Biochemist: Which surface of the target does this nanobody cover?

Structural biologist: A patch of bacterial 2-oxoglutarate dehydrogenase E1, mostly loops with a little helix, where aromatic rings and prolines lie among a few charged side chains. Every structure and binding effect here is computed, and none is measured.

Biochemist: The target sequence is: MKAITLWQPWAQAIALGLKRIETRSWATHYRGPVAIHAAKRPLPDMTPFAGIFPDGTAFPPGAVIAITSIEDCLPMTEAFISGLSGTERLLGVYAPGRFAWILGPIRPLQPVIPISGHQGLWNWKQM

The starting binder is: EVQLVESGGGLVQAGGSLRLSCVASGIDLSLVLTAWYRQPPGNERDWVATIKDGYIRYADSVKGRFTVSRDNAKNTLYLQMNSLEPEDTATYYCWDFSNGIWGQGTLVTVSS

Modelled complex:
């Protein structure tokens, strides 16, 4: 299965359905299943995010935490950016010339699957 | 290369005002979530204010006294500090959540 690595809290925002668009500087032709991997990187101070995540939300590091799909990849235009919710704008990097990866339905994993991540769209071998 | 450089710190009397600046290079501050933090002598860093577009948040201890703003033409984040108190004495840092980068800090000392 393909996987993509994000830092927390952005990985958990996808797992909770708060973030439905992954923002990248590069486009992909891949469509299909994708695992959401949370990097090992320490969680930043969450005080600025008060009220964004449900109380008691866990932010697992160094693990695959959800399964979704890449359903589309759109170049960002001013029109596209202007139509976004405040939450999507907060949780992504939106500028013309970047790309929006549209994610499908989210399946959170419980338990999460500990594994080291990789850059880009990488191959995850499930065991 | 992403860099953040704070300036505008100094010695100020209680009740006074000061404006801090954070100049960014290697990123466009209008596109990323940024914050001001402060570290009082001998203490941990405390969150002060956060800004991205219309998303603006303040710590309760500074609300109504401090204002965060941004000048996109200068790629500069500001912190306007009014009605300063001795408890505001700290090294002030800017932080970029997108790249995980701190500035070097600028010292503010508020005398009674």
């Amino acid at each position: 299965m393909k996987a993509i690595t994000l830092w927390q809290p952005w990985a958990q925002a996808i797992a909770l359905g708060l973030k439905r668009i992954e923002t990248r500087s590069w486009a992909t032709h891949y469509r299909g299943p994708v695992a959401i991997h949370a990097a090992k990187r320490p969680l930043p101070d969450m005080t600025p995010f008060a009220g964004i995540f449900p109380d008691g939300t866990a932010f697992p590091p160094g693990a695959v935490i959800a399964i979704t799909s890449i359903e589309d990849c759109l170049p960002m235009t001013e029109a596209f950016i202007s139509g976004l919710s405040g939450t999507e704008r907060l949780l992504g990097v939106y500028a013309p010339g970047r790309f929006a990866w549209i994610l499908g339905p989210i399946r959170p994993l419980q338990p999460v699957i500990p594994i080291s991540g990789h850059q880009g769209l990488w191959n995850w071998k499930q065991m | 290369e992403v860099q953040l450089v704070e300036s505008g710190g100094g010695l100020v009397q209680a009740g006074g005002s000061l404006r801090l600046s954070c100049v960014a290079s290697g990123i466009d501050l209008s596109l990323v979530l940024t914050a001001w933090y402060r570290q009082p002598p001998g203490n941990e860093r405390d969150w002060v204010a956060t800004i991205k577009d219309g998303y603006i948040r303040y710590a309760d201890s500074v609300k109504g006294r401090f204002t965060v703003s941004r000048d996109n033409a200068k790629n500069t984040l500001y912190l306007q500090m009014n009605s300063l108190e001795p408890e505001d004495t700290a090294t002030y840092y800017c932080w970029d959540f997108s790249n995980g980068i701190w500035g070097q800090g600028t010292l503010v000392t508020v005398s009674s």

Numbering sequentially along each chain, rather than by an antibody scheme, how do they meet?

Structural biologist: The binder's F97, in CDR3, rests against target W10, P44, P48 and F49. In CDR2, K52, Y55 and R57 hydrogen-bond to the target's backbone. CDR1's L31 and L33 touch target A95 and F49, while framework Y37 and W47 meet target D45, T47 and P48. Each design makes swaps in the template, the best binder so far.

Biochemist: Would K52L, F97N and S98A together hurt the binder's grip?

Structural biologist: Yes, predicted binding weakens sharply, and no reliable pose emerges. Leucine cannot make K52's hydrogen bonds to the backbone of target R89, L90 and G92, and asparagine lacks F97's ring. S98 only grazes the target, but the three effects cannot be separated.

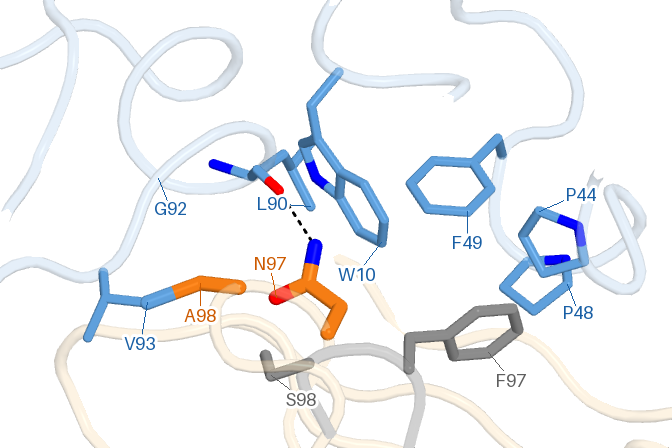
F97N and S98A near target W10, P48, F49 and V93, with old side chains gray, new ones orange and target residues blue. The close-ups each come from a single predicted structure, whose polar contacts are dashed; some don't hold up in repeat predictions, and the text doesn't count them.

Biochemist: Does L33I improve binding, or is it a liability?

Structural biologist: It's a large predicted liability, leaving the pose uncertain. The binder's L33 lies against target F49. Isoleucine is equally greasy but branches nearer the backbone, so shape probably matters here.

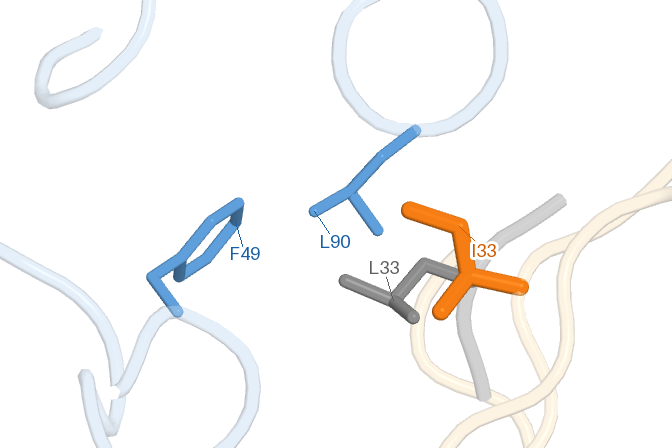
L33I beside target F49 and L90.

Biochemist: Could G100M cost the binder some grip?

Structural biologist: No, the modelled grip tightens greatly. This CDR3 glycine only brushes target W7 and R41, whereas methionine settles against target W7 and P44, plausibly covering exposed nonpolar surface. This becomes the template.

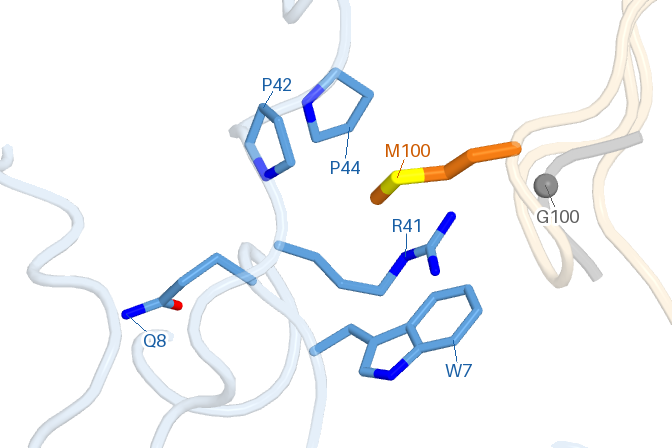
G100M among target W7, R41 and P44.

Biochemist: Is binding preserved with S98N?

Structural biologist: Preserved and improved, by prediction, so we keep it. In CDR3, serine skims target W7, while asparagine also reaches lightly to target W10 and V93. The binder's K52 gains packing against target L90 too. The fit may be snugger, though such light contacts explain little.

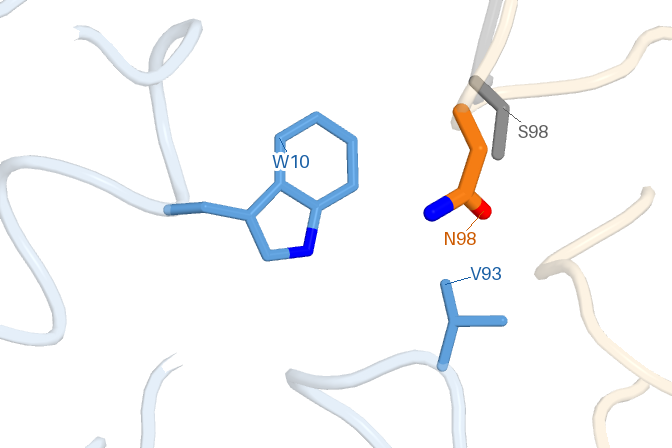
S98N beside target W10 and V93.

Biochemist: Would F97Y weaken the hold?

Structural biologist: Yes, severely, in the prediction. Tyrosine keeps all of phenylalanine's partners and adds a hydrogen bond to the backbone of target D45. The contacts don't explain the loss, and the template keeps F97.

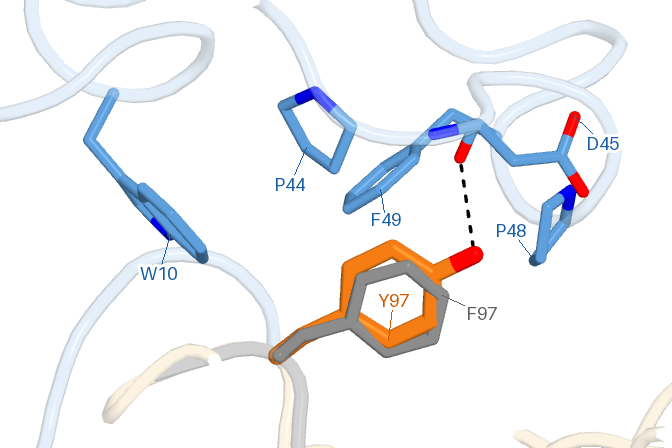
F97Y among target W10, P44, D45, P48 and F49.

Biochemist: Is Y55F a help or a liability?

Structural biologist: Neither; it's predicted to be about neutral. The binder loses a hydrogen bond to the backbone of target P48, but the ring still leans on target I52 and L90. The hydroxyl seems dispensable, though the template stays unchanged.

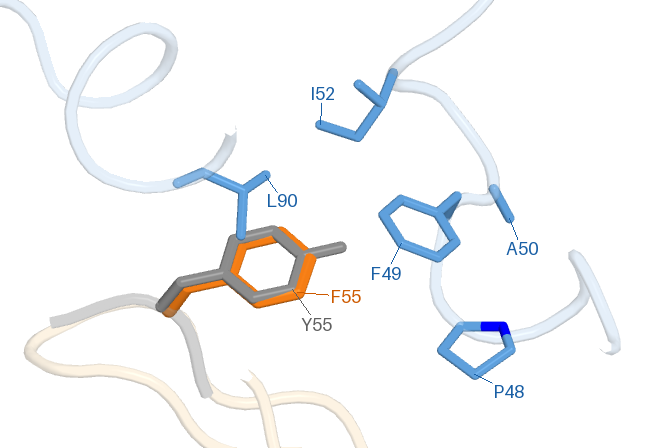
Y55F near target P48, I52 and L90.

Biochemist: Could G54D, W95Q and F97Y together loosen the grip?

Structural biologist: No, the computed grip tightens, and all three enter the template. In CDR2, D54 grazes target R89, which glycine doesn't steadily contact. In CDR3, Q95 gives up tryptophan's faint touch on target P44, and Y97 again bonds to the backbone of target D45. Elsewhere, the binder loses L33's contact with target L90, M100's with target W7, and D53's salt bridge to target R89.

Since F97Y alone fares badly, its effect seems to depend on context. Perhaps removing the bulky W95 lets tyrosine settle, but no single swap can take the credit.

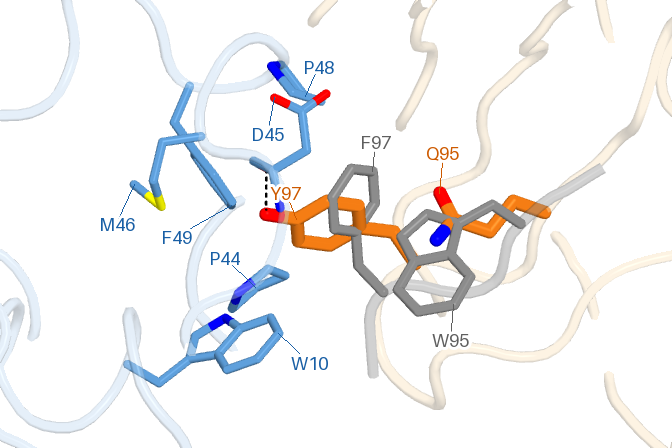
F97Y and W95Q near target W10, P44, D45 and F49.

Biochemist: Does binding survive L31H, Y97F and N98M?

Structural biologist: No, it's predicted to fall steeply. The binder's H31 still meets target A95, M98 presses on target W10, and M100 picks up target R41. However, F97 loses tyrosine's hydrogen bond and its contact with target P48. That may matter, but the blame could lie with any of the three.

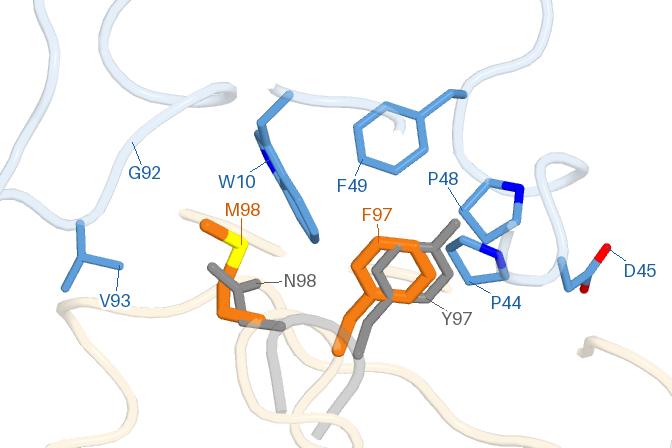
Y97F and N98M near target W10, D45, P48 and V93.

Biochemist: Would Y55G, Y97W and N98G hurt?

Structural biologist: Yes, expected binding drops heavily, with no dependable pose. The glycines remove the binder's ring from target I52 and L90 and its light touch near target V93, while tryptophan may be too large for Y97's site.

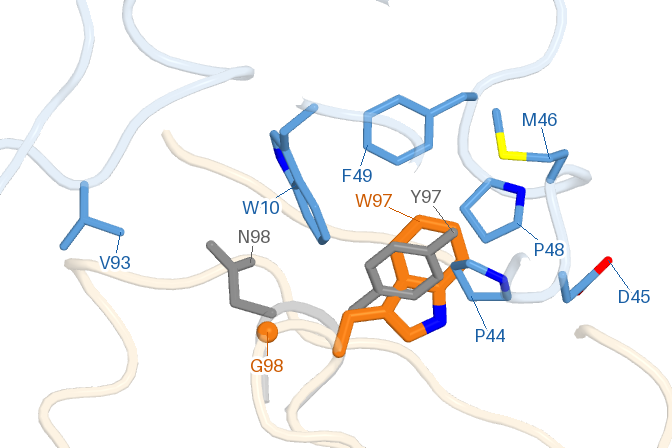
Y97W and N98G laid onto the template's pose, near target W10, P44, P48 and F49.

Biochemist: Is K52A a gain or a liability?

Structural biologist: A major predicted liability, and the pose becomes uncertain. The binder's lysine lays its chain against target L90 and offers its amine to the backbone of target R89 and G92. Alanine can do neither, so this lone swap suggests that K52 is an anchor.

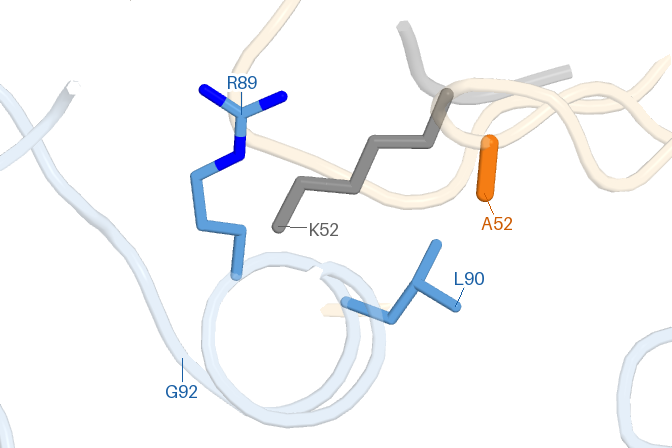
K52A beside target R89, L90 and G92.

Biochemist: Could N98R cost some grip?

Structural biologist: Yes, the modelled grip loosens. Arginine packs against target W10 and V93, which asparagine merely skims. A long, charged group may suit these nonpolar neighbors poorly despite the extra contact.

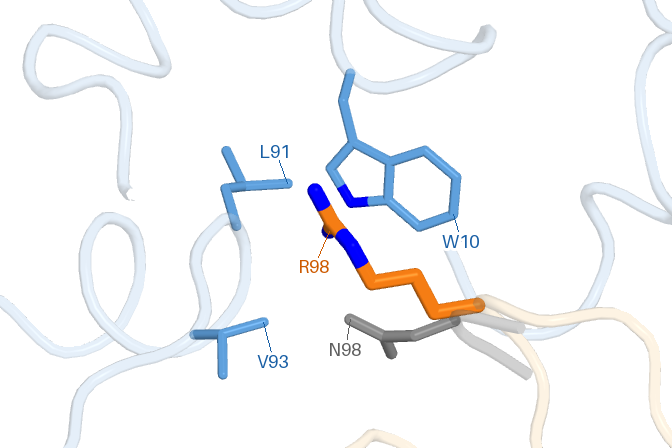
N98R near target W10 and V93.

Biochemist: Is binding preserved with T50Y, D53E and D54S?

Structural biologist: No, the prediction is far weaker. In CDR2, Y50 keeps threonine's contact with target P48, adds target T47 and hydrogen-bonds to target D45. E53 turns a faint contact with target R89 into a salt bridge, while S54 loses touch. Meanwhile, binder W47 leaves target P48 and binder Y55 leaves target I52, so the new ring may be crowding its neighbors.

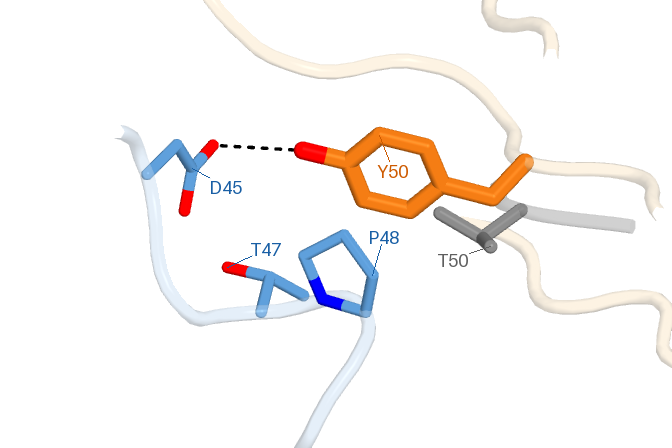
T50Y near target D45, T47 and P48.

Biochemist: Would T50S, D54V and N99Q harm the grip?

Structural biologist: Yes, by a wide computed margin. The binder's S50 hardly reaches target P48, V54 loses target R89, and Y55 drops its hydrogen bond. There are gains too: Q99 in CDR3 firms up a light contact with target W7, N98 packs against target W10, and D53 pairs with target R89. Looser packing on target P48 is one possible cause.

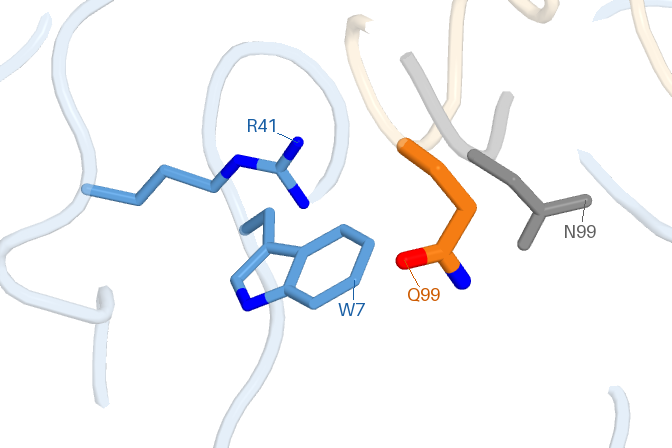
N99Q beside target W7 and R41.

Biochemist: Do L31V, Y55R and Y97K help or hinder?

Structural biologist: They're predicted to hinder greatly, and no convincing pose remains. Valine shortens the binder's reach toward target A95, and two rings on largely nonpolar surfaces give way to positive charges, which are probably costly to bury.

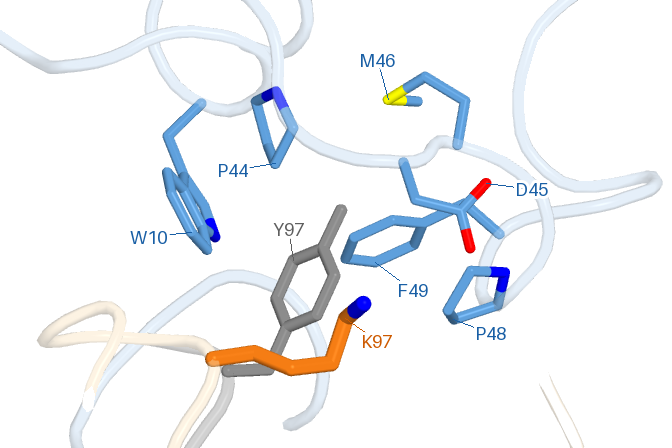
Y97K laid onto the template's pose, among target W10, P44, P48 and F49.

Biochemist: Could Y55M slacken the hold?

Structural biologist: Yes, the predicted hold loosens. Methionine keeps target L90 and adds G86, but loses target I52 and the bond to P48. Binder R57 gains backbone bonds to target T47 and P48, and binder D53 bridges to target R89, apparently without compensating. Since phenylalanine is tolerated here, the ring is probably what counts.

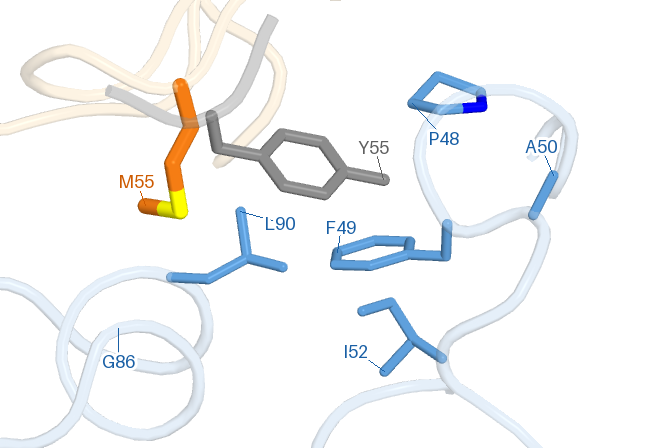
Y55M near target P48, I52, G86 and L90.

Biochemist: Does binding hold up with K52L, Y55F and N98L?

Structural biologist: No, it's expected to be much reduced, with no trustworthy pose. Losing K52's bonds to the target's backbone is the likeliest cause, given K52A and the earlier tolerance of Y55F. Leucine replacing the binder's N98 could also contribute.

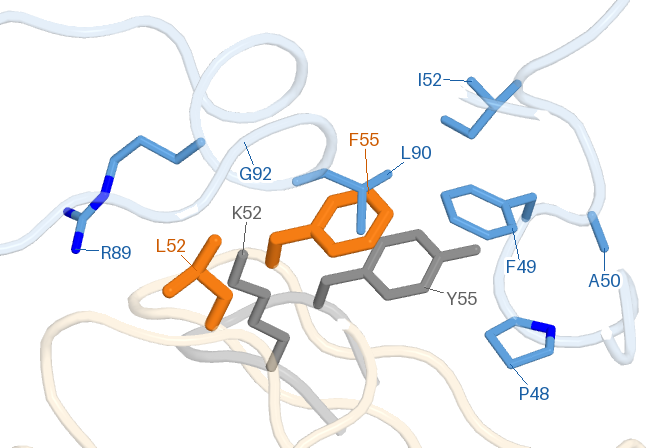
Y55F and K52L near target P48, I52, R89, L90 and G92.

Biochemist: Which design comes out best?

Structural biologist: The one carrying G54D, W95Q, F97Y, S98N and G100M. It has a confidently modelled interface and is predicted to bind far better than the start.

Its sequence is: EVQLVESGGGLVQAGGSLRLSCVASGIDLSLVLTAWYRQPPGNERDWVATIKDDYIRYADSVKGRFTVSRDNAKNTLYLQMNSLEPEDTATYYCQDYNNMIWGQGTLVTVSS

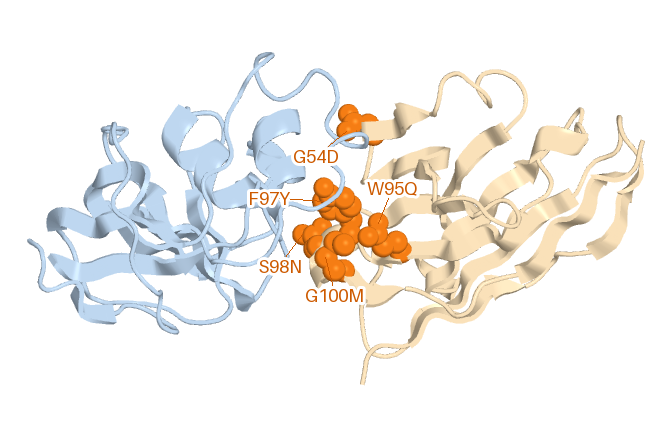
The final complex, with the target pale blue, the binder pale orange and side chains that differ from the start as orange spheres.

Biochemist: What does this target want from a binder?

Structural biologist: The predictions favor an aromatic ring at binder position 97 against target W10, P44, P48 and F49, with tyrosine favored only alongside D54 and Q95. They favor lysine at 52 for the backbone of target R89 and G92, a ring at 55 over target I52 and L90, and leucine at 33 against target F49. Methionine suits 100, beside target P44, and a modest polar asparagine suits 98. Binder L31, Y37, W47 and T50 complete the interface, though none is tested alone.

The predictions disfavor losing K52's amine, early branching at 33, methionine at 55 and arginine at 98. Less certainly, they argue against resizing T50 or trading the rings for charges. An added hydrogen bond or salt bridge is not, by itself, a sign of better predicted binding.